# Designing an antibody against a DUF2960 protein

The starting design is an antibody Fv that sits on a mostly helical patch of a DUF2960 domain-containing protein from Ferrimonadaceae. All structures and shifts in binding described here are computer predictions, not laboratory observations.

Target sequence: MALKLQYTYKGHTKVVGYANDKHHSMFEAAAAAEGLDLKRYQMLEQQVQMSTRDKKAHRDFRDNYFRDLGFSDIQVIRDEA

Starting design: VH: DVQLQESGPSLVKPSQTLSLTCSVTGDSSLIIFWSWIRKFPGNRLEYMGYVDWDGKAKYNPSLKSRISITRDTSKNQYYLDLNSVTTEDTATYYCANISLGYWGQGTLVTVSA VL: DIVLTQSPATLSVTPGNSVSLSCRASQSVSNRLHWYQQKSHESPRLLIKYASERASGIPSRFRGRGRGTRFRLSINSVETEDFGMYFCQQNNRFPLTFGGGTKLEIK

Predicted starting complex, target first:
């Protein structure tokens, strides 16, 4: 039943505990686990929100930003019972 | 700080293409959307469209494929081309980033024979 | 296109008094309604985002409220620097659209 967050950061794969109500998304949780500041991301993402409602554009911006930070394969997983 | 400034001709003849440049100075890394808006005589504002960080553009359907918005990121310049202009295209043209509230000073373009 | 109708077209006020400007949308824009000020010979200035959130550097005398199709911008104790045009703008549906404006002038 426990949720875990798995991600690769700069070539190193990690698994940490994931509390869905602590963070708004698995991307924010991954950044927090690496101690990264997301203020700049949030400022830029606001422009996407105010400029377009295209879901693909929103997704592409987020995915590219986190990839450029060094992330890949961010996912929520659950332990087997 | 970020500054946007429009440049281009102030007079264009009917049927020609109106071409404007938006130059971005200061901390340009904060801008990932570039919009063009025009203000007609009588204070009516029309959103024309944008180009984004990925080079993709979206245009107001009212401009019926007459419009092109492009960019040259190496120069921090963004371009408006409006084809086949008529006197009804006379307006003050602004480049802007809507979400951050940055607008250029505006440039009046008159379309007249 | 979503039509934004602003009223009144002109509002005359003595400095120190308070005013309220109206913006009505032809269909719901949720809270995606924003307010701009434009003074003579100046570019538009963003005042309010998302119906009620003041933009950076905007004095607290400017207050926005509303949701859906009816929105208001209030200016408490109007100052001489506040005279000019006020526009509402929606970004709930492309193309983005602006209202026709309210001119705030000295009485």
């Amino acid at each position: 039943m426990a949720l875990k967050l798995q991600y690769t950061y700069k070539g190193h794969t990690k698994v940490v505990g994931y509390a869905n109500d602590k963070h708004h998304s698995m991307f924010e949780a991954a950044a927090a686990a690496e101690g990264l500041d997301l203020k700049r991301y949030q400022m830029l993402e606001q422009q996407v929100q105010m400029s377009t409602r295209d879901k693909k554009a929103h997704r592409d911006f987020r995915d590219n930003y986190f990839r450029d930070l060094g992330f890949s394969d961010i996912q929520v997983i659950r332990d087997e019972a | 700080d970020v500054q946007l400034q429009e440049s281009g001709p102030s007079l264009v003849k009917p049927s020609q293409t109106l071409s404007l440049t938006c130059s971005v100075t200061g901390d340009s890394s904060l801008i990932i959307f570039w919009s063009w808006i025009r203000k007609f005589p009588g204070n009516r504002l029309e959103y024309m469209g944008y180009v984004d960080w990925d080079g993709k553009a979206k245009y107001n359907p009212s401009l019926k494929s007459r419009i092109s918005i492009t960019r040259d990121t190496s120069k921090n310049q963004y371009y408006l081309d409006l084809n086949s202009v008529t006197t009804e295209d006379t307006a003050t043209y602004y480049c802007a980033n809507i979400s951050l509230g940055y607008w250029g000073q505006g440039t009046l373009v008159t379309v007249s024979a | 296109d979503i039509v934004l109708t602003q009223s009144p077209a002109t509002l005359s006020v003595t400095p120190g008094n308070s005013v309220s400007l109206s913006c009505r949308a032809s269909q719901s824009v949720s809270n995606r309604l924003h307010w701009y000020q434009q003074k003579s010979h100046e570019s538009p200035r963003l005042l309010i985002k998302y119906a009620s959130e003041r933009a950076s550097g905007i004095p607290s005398r400017f207050r926005g409220r509303g949701r859906g199709t009816r929105f208001r911008l209030s200016i408490n104790s109007v100052e001489t620097e506040d005279f000019g045009m006020y526009f509402c703008q929606q970004n709930n549906r492309f193309p983005l659209t602006f209202g026709g404006g309210t001119k705030l002038e000295i009485k």

Residues are numbered sequentially along each chain, not by an antibody scheme. Antibody residues are marked heavy or light.

The heavy chain surrounds target Q47: heavy L30, I32 and N97 hydrogen-bond to it, while heavy F33, S99 and L100 lie against it. Heavy I32 and W53 also reach target F61. The light chain meets target M50 through light H34, Y50 and N91, and target R53 through light R32 and N92.

Each round modifies the reference, meaning the best design so far, and is compared with it.

## Round 1

Q: Heavy L30, in CDR-H1, hydrogen-bonds to target Q47 through its backbone. What does heavy L30F do?

A: The change is predicted to be tolerated, and the reference stays. The backbone bond survives and the ring reaches target M43, but heavy S29 loses a hydrogen bond to target R40. Gain and loss may cancel.

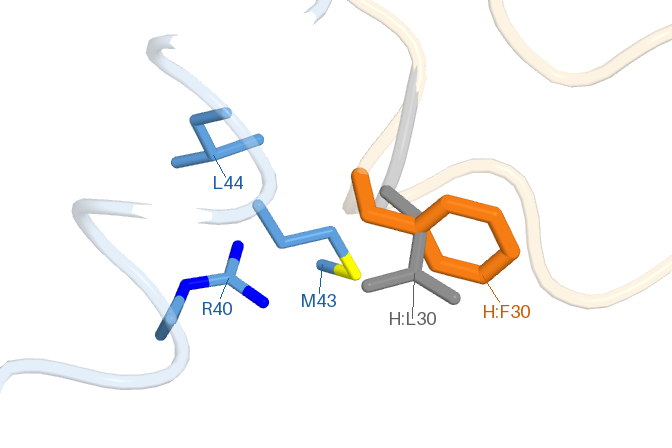
Heavy L30F beside target R40, M43 and L44, with the old side chain gray, the new one orange and the target's residues blue. In every panel, a dashed line is a polar contact in that particular model; some don't hold up in repeat predictions, and the text doesn't count them.

## Round 2

Q: Heavy F33, in CDR-H1, rests on target Q47, V48 and S51. How does heavy F33L fare?

A: The predicted effect is neutral, so the change is dropped. Leucine covers the same residues, suggesting that an aliphatic side chain can stand in for the ring. Heavy Y50 gains contact with target S51 and T52, while light N92 loses its backbone bond to target R53.

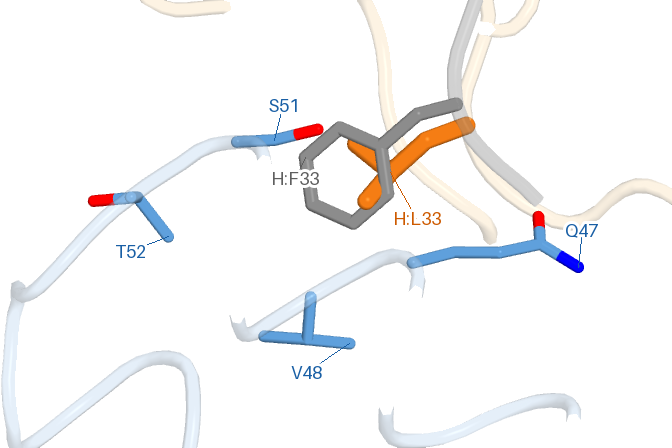
Heavy F33L with target Q47, V48, S51 and T52.

## Round 3

Q: What follows from heavy F33Y, which adds a hydroxyl to the same ring over target Q47, V48 and S51?

A: The predicted effect is positive, and this design becomes the reference. Tyrosine keeps the same partners, while heavy W53 newly touches target D60 and N64. The hydroxyl shows no bond of its own, so the benefit may come from a small shift in seating.

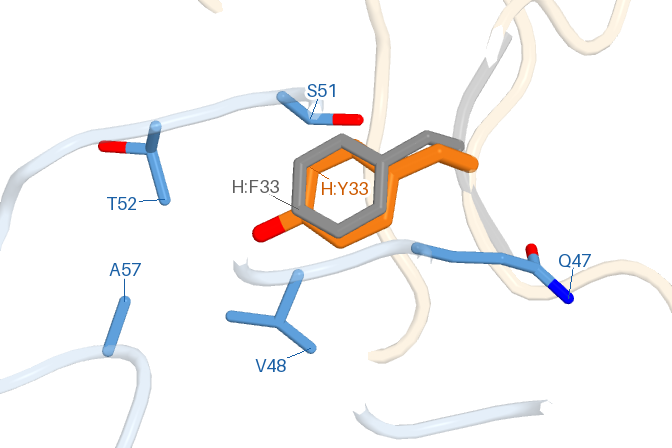
Heavy F33Y among target Q47, V48, S51, T52 and A57.

## Round 4

Q: Heavy S99, in CDR-H3, touches target Q47 and M50. Heavy D54 and A57, in CDR-H2, and light L96, in CDR-L3, have no lasting contact. What comes of heavy D54K + heavy A57T + heavy S99A + light L96H?

A: The set is predicted to be advantageous and passes whole into the reference. Heavy K54 forms a salt bridge with target D60, though it also nears the like-charged target K56. Heavy A99 adds packing and a backbone hydrogen bond to target Q46, light H96 meets target S51, and heavy T57 makes no contact. Heavy Y33 gains a backbone bond to target Q47, while heavy W53 trades target D60 and N64 for V48. Charge pairing and closer packing could both help, but no single change can take the credit.

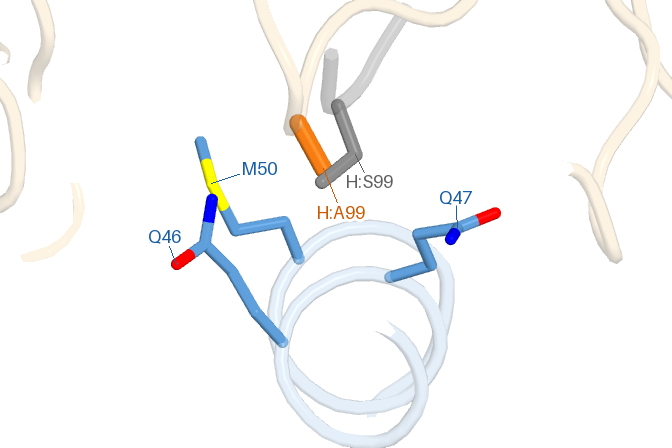
Heavy S99A next to target Q46, Q47 and M50.

## Round 5

Q: Heavy S28 and G55 have no steady partners, light N91 bonds to the backbone of target M50, and light H96 touches target S51. What about heavy S28A + heavy G55D + light N91S + light H96F?

A: Together they are predicted to be tolerated, and none is kept. The new heavy residues stay clear of the target, and light F96 still meets target S51. The shorter light S91 only grazes target M50, but light R32 now bonds to that backbone, possibly compensating.

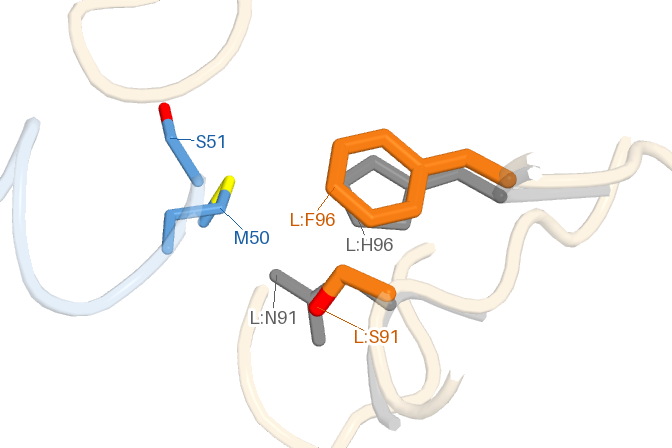
Light H96F and light N91S near target M50 and S51.

## Round 6

Q: Heavy I98 lies in CDR-H3 without steadily touching the target. Does heavy I98L matter?

A: The predicted effect is neutral, and the reference holds. Leucine finds no partner either. Nearby, heavy L100 gains packing on target Q46 as heavy A99 loses its backbone bond there.

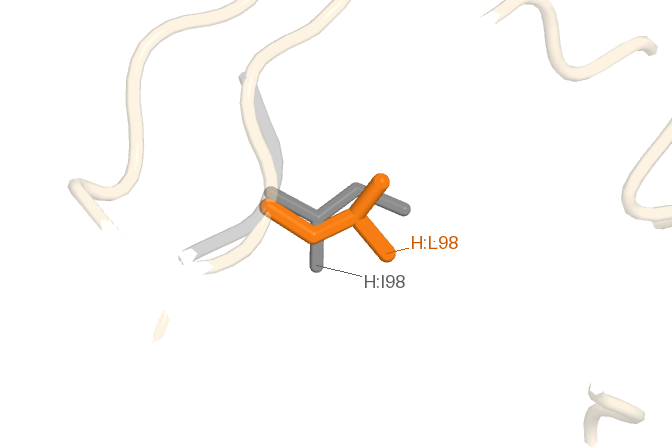
Heavy I98L, with no target residue close enough to draw.

## Round 7

Q: Heavy A99 fits against target Q46, Q47 and M50, and light Y50, in CDR-L2, also lies on target M50. What is the result of heavy A99L + light Y50T?

A: The pair is predicted to be severely damaging and is discarded. Heavy L99 loses target Q46, light T50 no longer reaches the target, and heavy N97 stops packing on target Q47. Leucine may crowd a tight spot, or threonine may leave the methionine poorly covered; this round cannot separate the two.

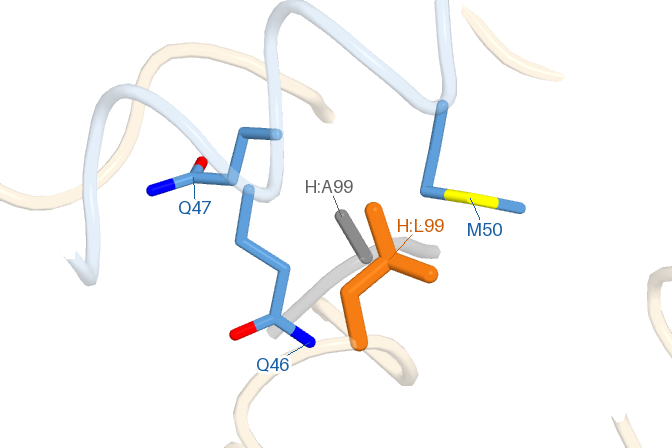
Heavy A99L facing target Q46, Q47 and M50.

## Round 8

Q: Heavy Y33 covers target Q47, V48 and S51 and bonds to Q47 through its backbone. What happens with heavy Y33R?

A: Here the predicted effect is negative, so tyrosine stays. Arginine touches only target S51. Heavy I32 also loses target L44 and F61, and heavy W53 loses target V48. A flexible, charged side chain seems a poor match for an uncharged patch that accepts phenylalanine, leucine and tyrosine.

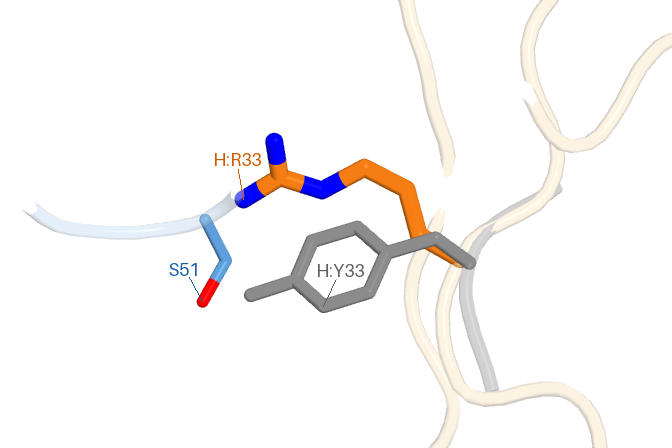
Heavy Y33R near target S51, with the old binder laid onto the new pose.

## Round 9

Q: Heavy K54 pairs with target D60, heavy N97 bonds to target Q47, heavy L100 touches target M43 and Q47, and light Y50 touches target M50. How does heavy K54N + heavy N97G + heavy L100W + light Y50M compare?

A: The combination is predicted to be damaging and is not adopted. Heavy N54 and G97 contact nothing, heavy W100 finds no new partner, and light M50 lies on target Q49 instead. Heavy A99 also loses target Q46. The missing polar bonds are plausible causes, though neither is tested alone.

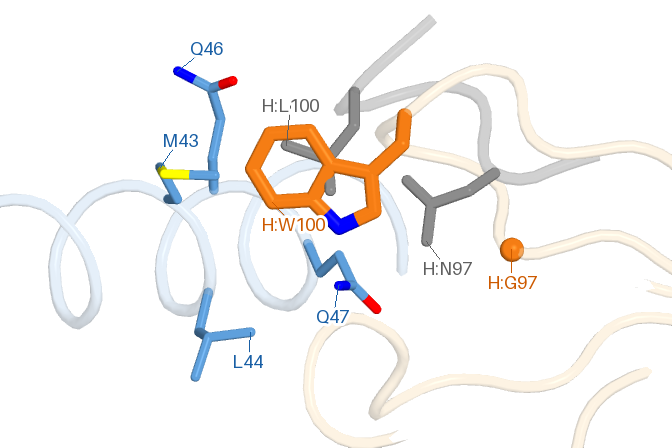
Heavy L100W and heavy N97G with target M43, L44, Q46 and Q47.

## Round 10

Q: Heavy S28, in CDR-H1, has no lasting contact, while heavy W53, in CDR-H2, lies on target V48 and F61. What does heavy S28A + heavy W53Y bring?

A: A positive effect is predicted, and both changes enter the reference. Heavy A28 remains out of contact, and the smaller ring of heavy Y53 keeps only target F61. Heavy K54 no longer sits close to target K56, which may ease repulsion, but heavy K56 loses a salt bridge with target D54. The contacts do not clearly explain the gain.

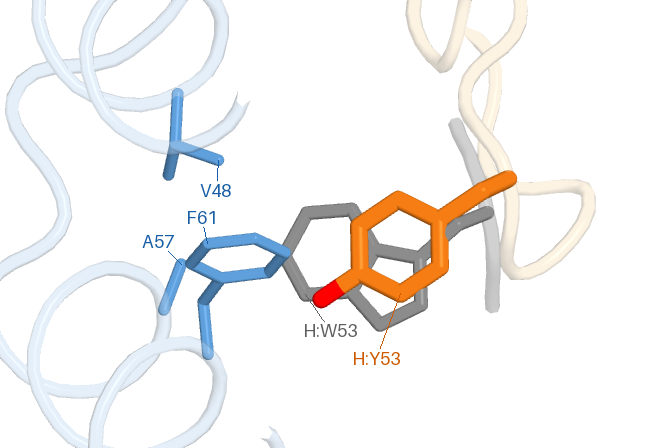
Heavy W53Y beside target V48, A57 and F61.

## Round 11

Q: Light E53, in CDR-L2, has no steady partner, and light N91 bonds to the backbone of target M50. Where does light E53Q + light N91S lead?

A: The pair is predicted to be tolerated, leaving the reference as it is. Light Q53 stays out of contact, and light S91 merely brushes target M50 and R53. Light R32 again picks up a bond to the backbone of target M50, perhaps replacing the lost one.

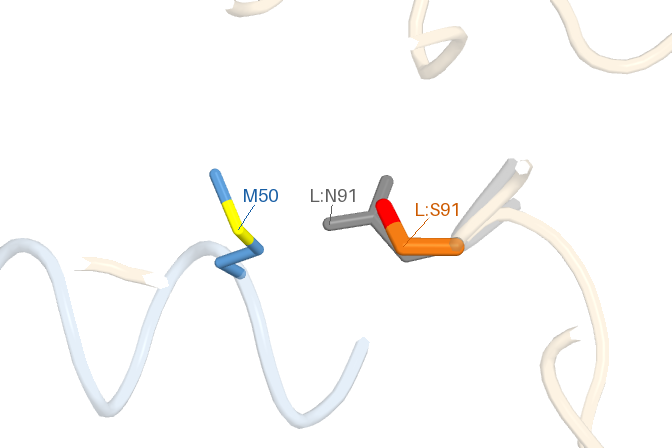
Light N91S next to target M50.

## Round 12

Q: Heavy Y33 covers target Q47, V48 and S51, and heavy L100 touches target M43 and Q47. Light R32 bonds to the backbone of target Q49 and lies on target R53, while light H96 touches target S51. What results from heavy Y33F + heavy L100I + light R32Y + light H96Y?

A: The predicted effect is strongly negative, and the set is dropped. Heavy F33 loses target V48, while heavy I100 keeps the same partners. Light Y32 removes the like-charge pairing with target R53 but gives up the bond to target Q49. Light Y96 bonds to the backbone of target M50, yet light H34 loses that residue and heavy A99 loses target Q46. The light-chain tyrosines may disturb the fit, though no culprit is isolated.

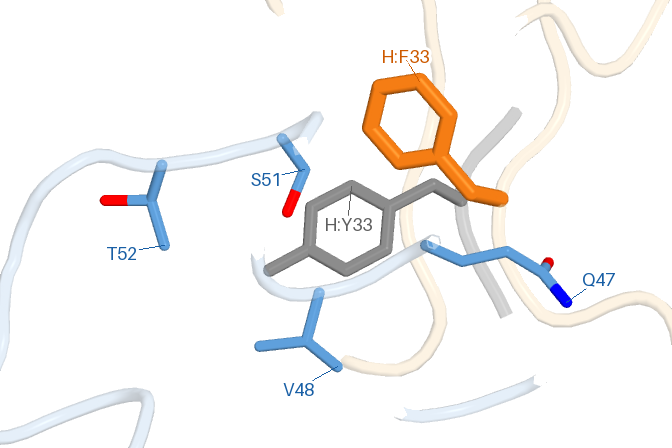
Heavy Y33F with target Q47, V48, S51 and T52.

## Round 13

Q: Heavy Y33 covers target Q47, V48 and S51, light N91 bonds to target M50, and neither heavy G55 nor light A55 has a steady contact. How does heavy Y33F + heavy G55D + light A55V + light N91S turn out?

A: The predicted effect is neutral, and nothing is carried forward. Heavy F33 keeps all of tyrosine's contacts, and both new residues at position 55 remain clear of the target. Light R32 bonds to target M50 as light S91 lets go. Heavy Y33F alone therefore seems unlikely to explain round 12.

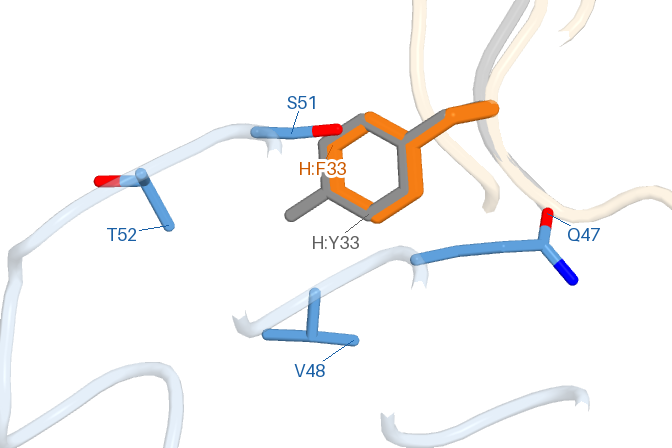
Heavy Y33F against target Q47, V48, S51 and T52.

## Round 14

Q: Heavy Y33 and light N91 hold the same partners as before, light H96 touches target S51, and heavy D52 has no lasting contact. What about heavy Y33F + heavy D52N + light N91S + light H96F?

A: These changes are predicted to be tolerated, and the reference remains. Both phenylalanines preserve the earlier packing, heavy N52 contacts nothing, and light S91 only grazes target M50. Heavy I98 and light R32 close in on that methionine, perhaps offsetting the lost links from heavy D27 to target R40 and from heavy A99 to target Q46.

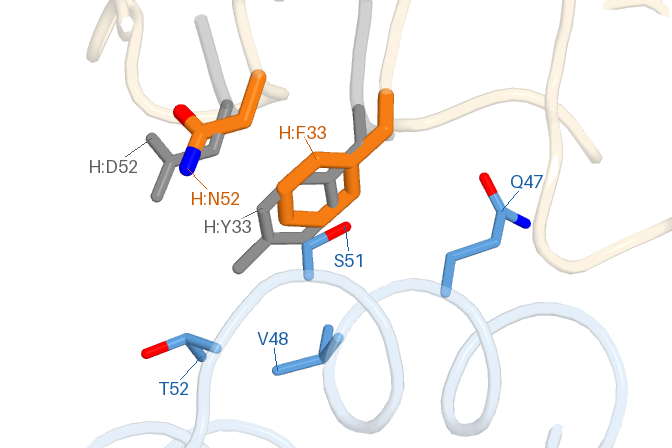
Heavy Y33F and heavy D52N, shown with target Q47, V48, S51 and T52.

## Round 15

Q: Heavy I98 still has no steady contact in the current reference. What does heavy I98L do in this setting?

A: A neutral effect is again predicted, so isoleucine stays. Leucine makes no contact and the rest of the interface is unaltered, as might be expected for a similar side chain that does not engage the target.

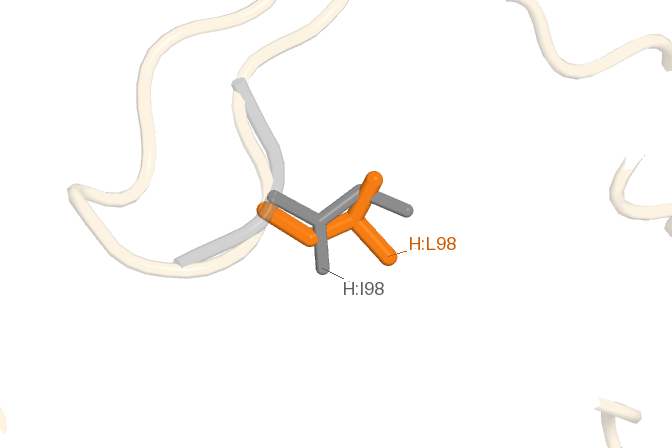
Heavy I98L, too far from the target for any of its residues to be drawn.

## The best design and what the target wants

The round 10 design is the best overall, with a confidently modelled interface and a large predicted advantage over the start. It carries heavy S28A + F33Y + W53Y + D54K + A57T + S99A, along with light L96H.

Final design: VH: DVQLQESGPSLVKPSQTLSLTCSVTGDASLIIYWSWIRKFPGNRLEYMGYVDYKGKTKYNPSLKSRISITRDTSKNQYYLDLNSVTTEDTATYYCANIALGYWGQGTLVTVSA VL: DIVLTQSPATLSVTPGNSVSLSCRASQSVSNRLHWYQQKSHESPRLLIKYASERASGIPSRFRGRGRGTRFRLSINSVETEDFGMYFCQQNNRFPHTFGGGTKLEIK

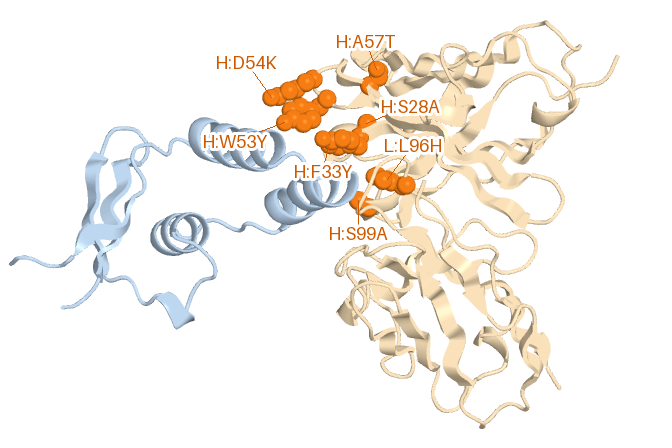
The whole final complex, with the target pale blue, the binder pale orange and side chains that differ from the start as orange spheres.

The predictions favor a binder that encloses target Q47 and M50. Around Q47, that means backbone bonds from heavy L30, I32 and Y33, a hydrogen-bonding side chain at heavy 97, and nonpolar packing from heavy L100. Heavy 33 suits an uncharged, fairly bulky residue. Tyrosine leads in the direct comparison, although phenylalanine is tolerated in some later combinations.

The favored design has a small alanine at heavy 99, a tyrosine at heavy 53 against target F61, and light H34 and Y50 over target M50. At the edges, heavy D27 and S29 hold target R40, light R32 and N92 meet target R53, and light H96 touches target S51. Heavy 98 accepts either isoleucine or leucine, and light N91 appears replaceable by serine when light R32 takes over its bond.

The predictions argue most directly against arginine at heavy 33. On evidence from combined changes only, they also discourage enlarging heavy 99, removing the ring at light 50, stripping the polar side chain from heavy 97, and placing tyrosines at light 32 and 96.